# Side-chain changes in a minibinder against a Kribbella lipoprotein

The target is a lipoprotein from Kribbella, possibly a single domain of it.

Target sequence: MRLTRTGLAAIVLCATAVLTGCGPRFAAAKVGMTVDDSGNPVIVLEDCKEGDMVELQLFDESLPAQPNSTGGTTTLPIAVYTASKGSKSVRQIPVRSGGDGWKPVTVVNDLSPRTSYKVRSWGEDHQSFGGQTIFTPNDLKTLTPGEVRYGVQVKTASGVYEDQYRVSPLDEFNCD

Starting binder sequence: MEELFKEVREIVREGKEKGLSQEEIREKLRELIKENVPKEELPETYKEGMRFFAGDDDAGEILRAMEYVIKELQ

A model of the two together, with the target as the first chain:
Amino acid sequence: MRLTRTGLAAIVLCATAVLTGCGPRFAAAKVGMTVDDSGNPVIVLEDCKEGDMVELQLFDESLPAQPNSTGGTTTLPIAVYTASKGSKSVRQIPVRSGGDGWKPVTVVNDLSPRTSYKVRSWGEDHQSFGGQTIFTPNDLKTLTPGEVRYGVQVKTASGVYEDQYRVSPLDEFNCD
Amino acid sequence: MEELFKEVREIVREGKEKGLSQEEIREKLRELIKENVPKEELPETYKEGMRFFAGDDDAGEILRAMEYVIKELQ
């Protein structure tokens, strides 16, 4: 029998299944920011675990927090968008209007250039967390359409993870 | 489980207030979770945490720290 890529593919499939099945997969999506042709902010969402993200929230980090019923704090989002389950491709959601299958429930007209904002996503009934990203509109001024800025945790040479922001082509923004 | 999550939140809040590094905060979380949660219950504990923290301003920071710790303990 010739050594075939079929045999290697079978071994890889088994290893891939094991890796996919190891431990909980908490980050069910990847969230980043891009701009449209006019420079307006656009949310980028890649749904990694077969499409269950249904809610996007945008927060203004300068707004005052209120105590919540469990002893933490809560802030009302300044924008909320919803979608049906099953969105499995990269989505681009204009902040001002929603889009790409994401319907606005509450929207904001303009963002303040130096204010910090946070985008986070959730699956149905908060059974999955799609991650978050933090940005100012000024952070986005260096982007062109087709680039996405997003947060990563990078393991340093000392073994400590650090939060960093990266910019990549939109075509390379995926969960792999 | 509610009492565990309140302690998780307090560790994160207090660590941020004291200027602890993320690694120092995760070490405290690791000790708490390891002492109170059997290894086989870790995935369900994270899932319950997502619901408990969903309304919190710090949900993302807390869940990221918990995810990191839970992956280490498995």

Every structure and binding outcome here is predicted from a modeled interface rather than measured.

1. Predicted binding by the G55E mutant surpasses that of the starting design. Binder position 55 lies in the loop between helices 3 and 4, and its backbone hydrogen-bonds to target T74 with either residue in place. The contacts therefore do not explain the gain, although replacing a flexible glycine may steady the loop. G55E is kept, and this mutant becomes the template, the best design so far and the one on which new mutations are made.

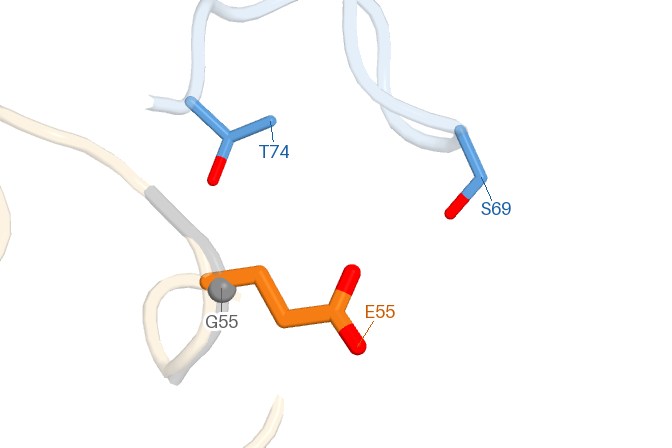
G55E beside target S69 and T74, with the old residue in gray, the new side chain in orange and target residues in blue. Only one of the repeated predictions is pictured each time, with dashes for its possible hydrogen bonds; the text counts only contacts that most of the models share.

2. Relative to the template, E61D is predicted to bind about the same. In helix 4, the binder's glutamate sits near a like charge, the target's own E61, whereas the shorter aspartate hydrogen-bonds to target Q132. The negative charge remains, and an exposed hydrogen bond may add little over one to water. The template is unchanged.

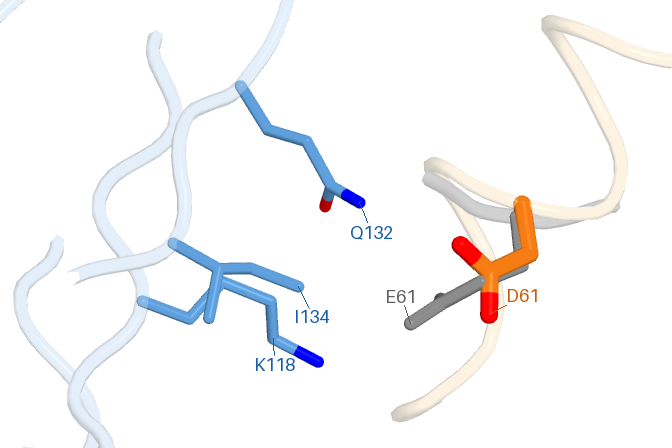
E61D with target K118, Q132 and I134.

3. K71R in helix 4 of the binder is expected to leave affinity for the target essentially intact. The lysine only grazes target G23, P24 and F26, while arginine rests against F26 and hydrogen-bonds to the backbone of target R25. The cost of ordering a long, mobile side chain may offset these closer contacts. The mutation is not kept.

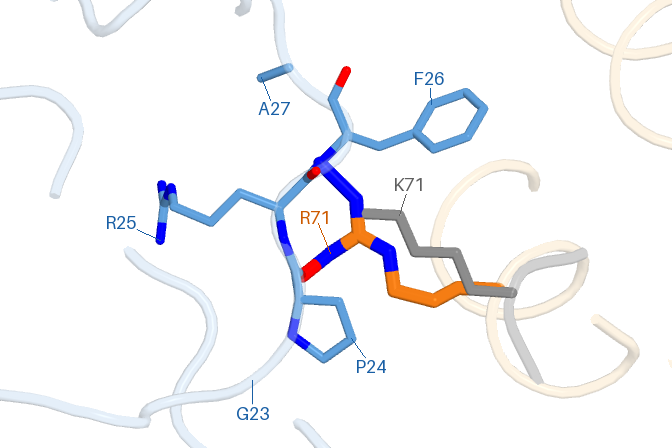
K71R beside the target segment from G23 to A27.

4. Computed binding by the E17A/M50A double mutant resembles that of the template. Binder position 17, in helix 1, has no lasting contact with the target as either residue. In helix 3, M50 lies against target Q127, S128 and F129; alanine keeps only Q127, while binder A59 gains contact with target W122. The methionine's bulk thus appears dispensable, although the mutations are tested together. Neither is adopted from this mutant.

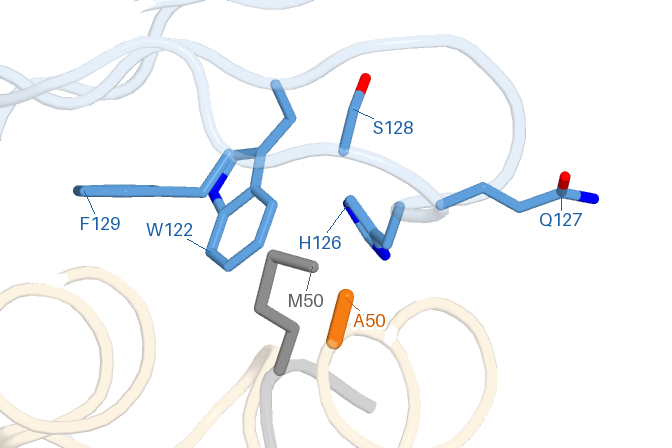
M50A with target W122 and H126 to F129.

5. Relative to the template, R26E with E61R is predicted to bind worse. Binder R26, in helix 2, hydrogen-bonds to the backbone of target Y161, and glutamate, which cannot donate such a bond, makes no stable contact. The new R61 forms a salt bridge with target D163. The binder also moves: its Q22 meets target Y161, but its R9 and D57 no longer pack against target G71 and T73, respectively. The salt bridge apparently fails to repay these losses, though neither mutation can be blamed alone. Both are dropped.

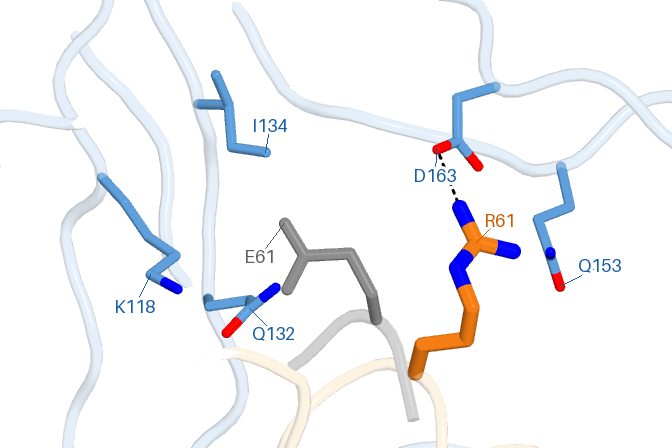
E61R with target K118, Q132, I134, Q153 and D163.

6. Y68V in the binder is expected to make little difference to affinity. Both side chains reach from helix 4 to target Y161, and in the mutant binder K71 also settles against target F26. A smaller hydrophobic residue seems sufficient in this pose, but it offers no advantage, and the template keeps Y68.

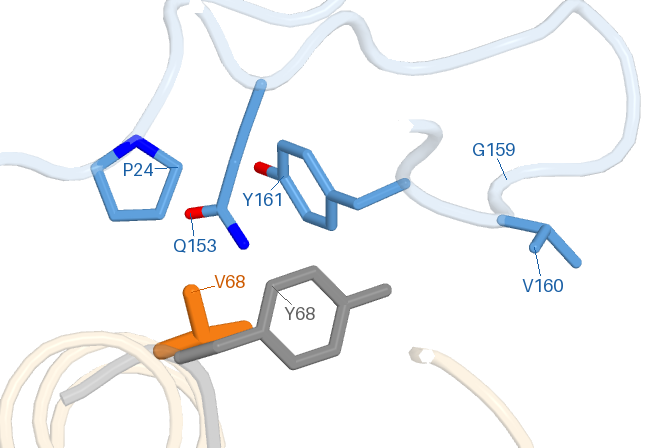
Y68V with target P24, Q153 and G159 to Y161.

7. Predicted binding by the D56I mutant trails far behind that of the template. Binder D56 belongs to the loop after helix 3, where its backbone hydrogen-bonds to target R120. The mutant cannot be placed reliably on the target, so its contacts are unknown. One possibility is that the nonpolar, β-branched isoleucine disfavors a loop shape that aspartate adopts readily. D56 stays.

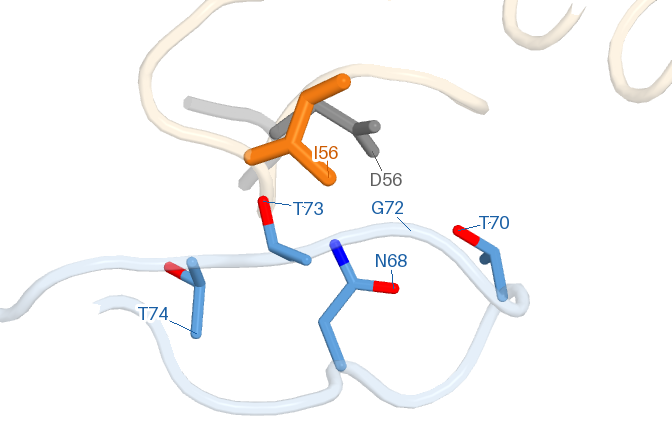
D56I laid onto the template's pose, with target N68, T70 and G72 to T74.

8. Compared with the template, D57G is modeled as a weaker binder. In the same loop, D57 nestles against target T73, T74 and T75, hydrogen-bonding to the hydroxyls of T73 and T75 and the backbone of T74 and T75. Glycine preserves the main-chain bonds to target T73, K118 and R120 and makes one to T74, but the side-chain network disappears. Binder A54 and E55 gain backbone bonds to target R120 and N68, respectively, while binder R9 leaves target G71. Backbone contacts seem unable to replace the carboxylate fully, and the mutation is discarded.

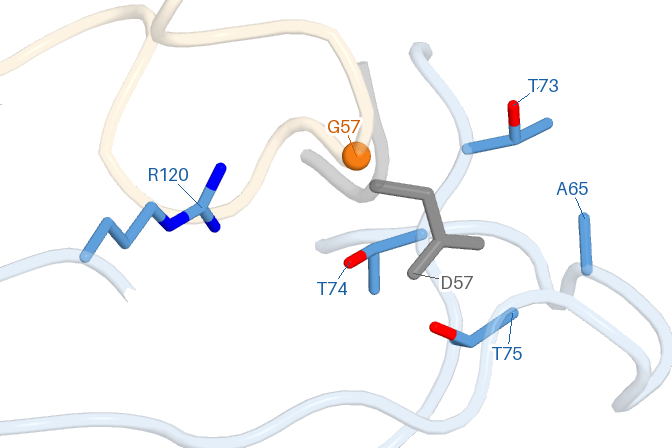
D57G with target A65, T73 to T75 and R120.

9. R9H and R64N together are expected to lower affinity for the target. From helix 1, binder R9 hydrogen-bonds to the backbone and side chain of target T70 and lies along G71 and G72; histidine retains only the backbone bond. In helix 4, R64 rests on target Q153, whereas asparagine merely brushes F129, Q132 and Q153. Both replacements are shorter, so lost reach is a plausible cause, but their effects cannot be separated. Neither is kept.

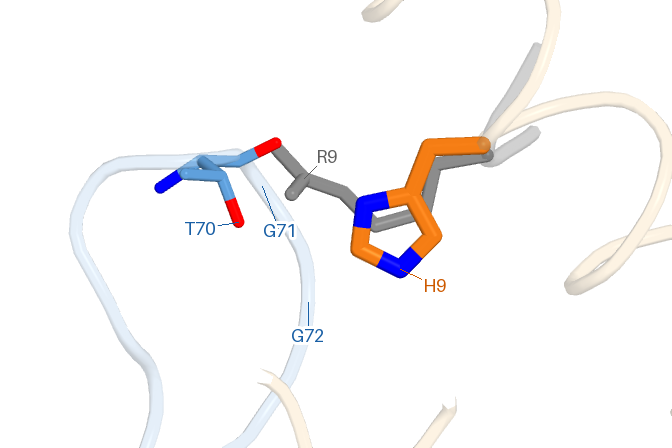
R9H beside target T70, G71 and G72.

10. Modeled binding by the Y46R/M50A double mutant exceeds that of the template. Both positions are in helix 3. Binder Y46 hardly reaches target F129, whereas arginine hydrogen-bonds to the backbone of target Q127. A50 gives up the methionine's contact with F129 but stays against Q127 and S128. The binder repositions, so that its R51 pairs backbone to backbone with target H126 and leans on Q127, and its Y68 meets target P24. A small residue at 50 may let the helix seat more closely. Because M50A brings no predicted gain alongside E17A, the benefit probably depends on Y46R or on the combination. Both mutations enter the template.

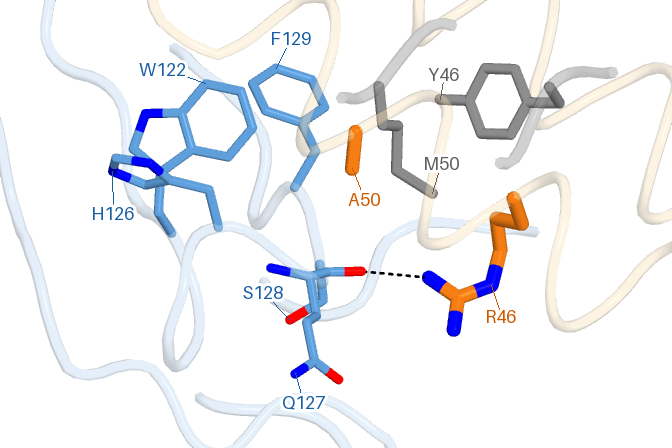
Y46R and M50A with target W122 and H126 to F129.

11. Relative to the new template, D57N is predicted to bind far worse. Asparagine still touches target T74, hydrogen-bonds to T75 and keeps the backbone bond to R120, but it loses all contact with T73 and the bonds to T74 and K118. The binder shifts, and its Y68 parts from target F26. Since the two side chains are nearly the same size, this threonine-rich site likely favors a charged carboxylate, both of whose oxygens accept hydrogen bonds. D57 is retained.

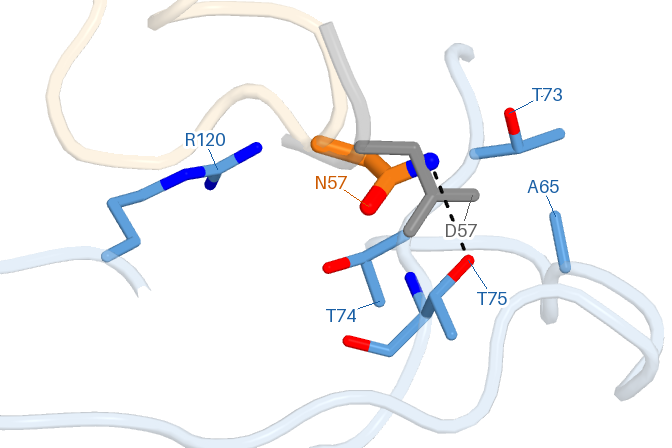
D57N with target A65, T73 to T75 and R120.

12. R64K in the binder is expected to leave affinity roughly unchanged. Arginine lies against target Q153 and forms a salt bridge with target D163, while lysine holds no persistent contact. That these interactions can go at no evident cost suggests they contribute little, as is common for exposed ion pairs. The template stays as it is.

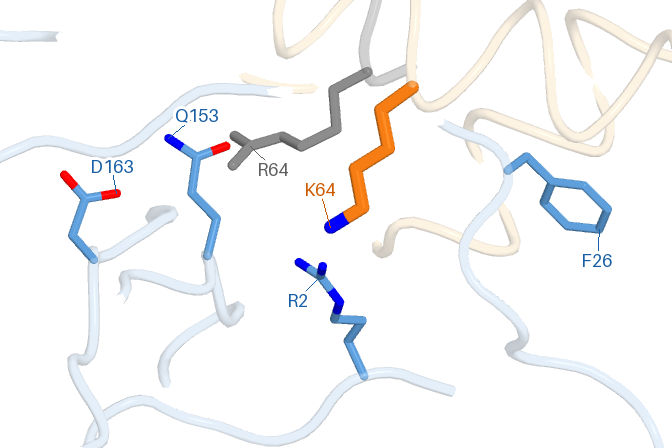
R64K with target R2, F26, Q153 and D163.

13. Predicted binding by the K47E/L63A double mutant falls far short of the template's. Binder K47, in helix 3, only skims target H126 and Q127, and glutamate loses even that. L63, in helix 4, sits against the rings of target W122 and F129, while alanine reaches only F129. A new backbone bond from binder F52 to target T70 does not compensate. Lost hydrophobic contact with W122 is the likelier cause, although the charge reversal may contribute. Both mutations are rejected.

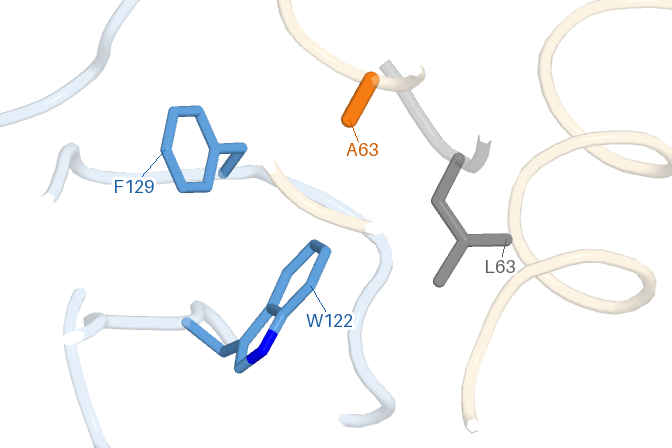
L63A with target W122 and F129.

14. Relative to the template, R64F is predicted to bind better. The arginine's contacts with target Q153 and D163 give way to packing of the phenyl ring against target R25, F129, G131 and Q132, although binder D57 no longer packs against target T75. The ring plausibly extends the nonpolar patch that neighboring binder L63 forms on F129. This fits the other substitutions at 64, since neither lysine nor asparagine engages that surface firmly. R64F joins the template.

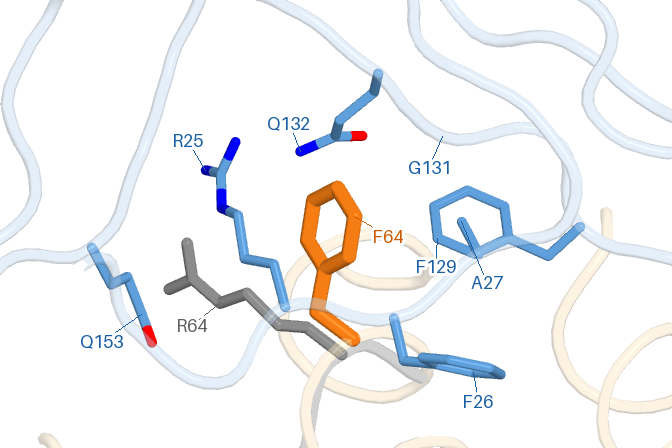
R64F with target R25 to A27, F129, G131, Q132 and Q153.

15. E67F in helix 4 of the binder is expected to lower affinity sharply. Glutamate makes only glancing contact with target F26, A27 and F129, while phenylalanine presses against F26 and F129. Binder R46 and D56 gain hydrogen bonds to the target's F26 backbone and N68, respectively. However, binder F64 loses target G131 and Q132 and picks up F26. The added ring may compete with F64 for the same surface, though the contacts explain so large a drop only in part. E67 is kept.

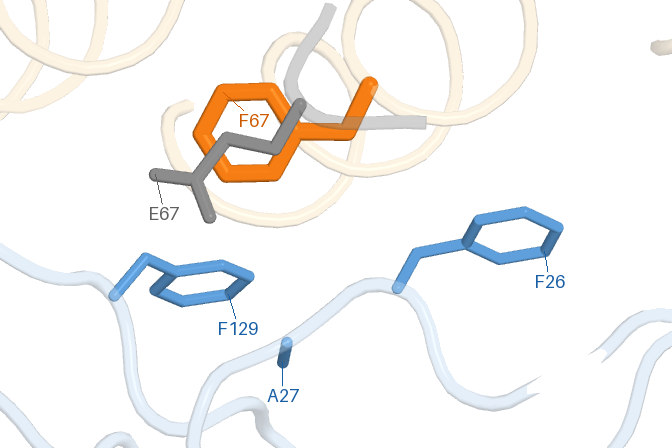
E67F with target F26, A27 and F129.

16. Computed binding by the A50V mutant is much weaker than that of the template. Valine keeps the alanine's contact with target S128 and adds W122, and binder D56 gains a hydrogen bond to target N68. Binder R51, however, loses its backbone pairing with target H126 and its packing against H126 and Q127. The branched side chain probably props helix 3 away from this target loop, consistent with the pairing first appearing in a mutant that replaces the bulky M50. The template keeps A50.

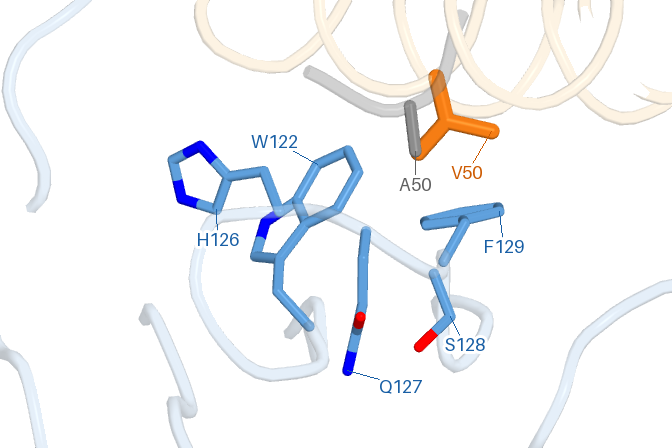
A50V with target W122 and H126 to F129.

17. Compared with the template, R9M with A59E is predicted to bind far worse. In the template, binder R9 hydrogen-bonds to target T70 and lies against T70 and G72, while A59, in helix 4, rests on target W122. No trustworthy arrangement emerges for the mutant complex. Methionine cannot reproduce the arginine's hydrogen bonds, and glutamate would put a larger, charged group against the tryptophan, so either mutation or both could be responsible. Neither is kept.

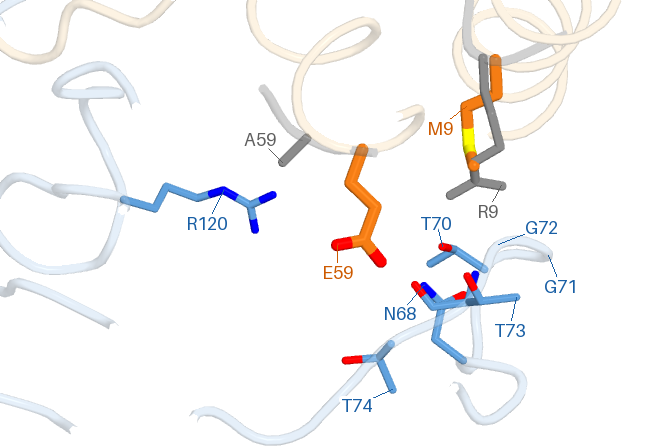
R9M and A59E laid onto the template's pose, with target N68, T70 to T74 and R120.

The best design overall is mutant 14, which carries G55E, Y46R, M50A and R64F. Its interface is modeled with confidence, and it is predicted to bind far better than the starting design.

Final binder sequence: MEELFKEVREIVREGKEKGLSQEEIREKLRELIKENVPKEELPETRKEGARFFAEDDDAGEILFAMEYVIKELQ

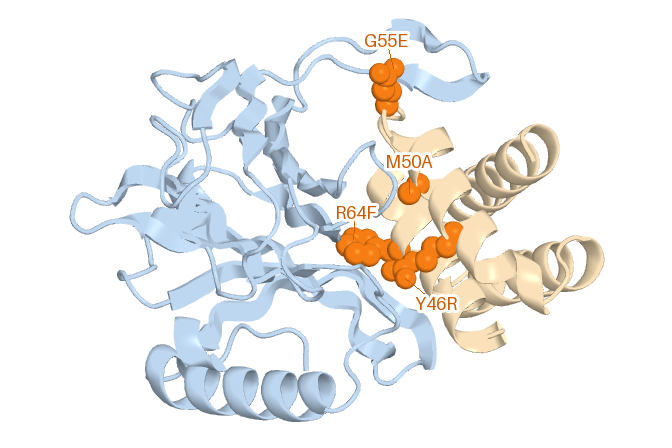
The final complex, with the target in pale blue, the binder in pale orange and the side chains that differ from the start as orange spheres.

Against this target, the predictions favor a polar anchor beside a closely fitted hydrophobic patch. The anchor is the binder loop at positions 55 to 57, whose backbone bonds to target T73, T74, K118 and R120. Position 57 calls for aspartate to engage target T73 to T75, and even asparagine is a poor substitute. Aspartate is preferred to isoleucine at 56, and glutamate to glycine at 55. Binder R9 adds hydrogen bonds to target T70 and appears worth keeping, although it is changed only in double mutants.

The hydrophobic patch centers on target W122 and F129. Here the predictions favor phenylalanine at binder position 64 and, again on the evidence of double mutants, leucine at 63 and a small nonpolar residue at 59. Alanine at 50, introduced with arginine at 46, seems to leave room for the backbone of binder R51 to pair with target H126, though R46 itself is not among the final design's steady contacts.

The changes to avoid are removing the carboxylate at 57, placing a β-branched residue at 50 or 56, and adding an aromatic ring at 67 beside F64. E61D, Y68V and K71R are tolerated without predicted benefit. Added contacts do not by themselves raise predicted affinity, and several mutants that gain them while disturbing established ones fare worse.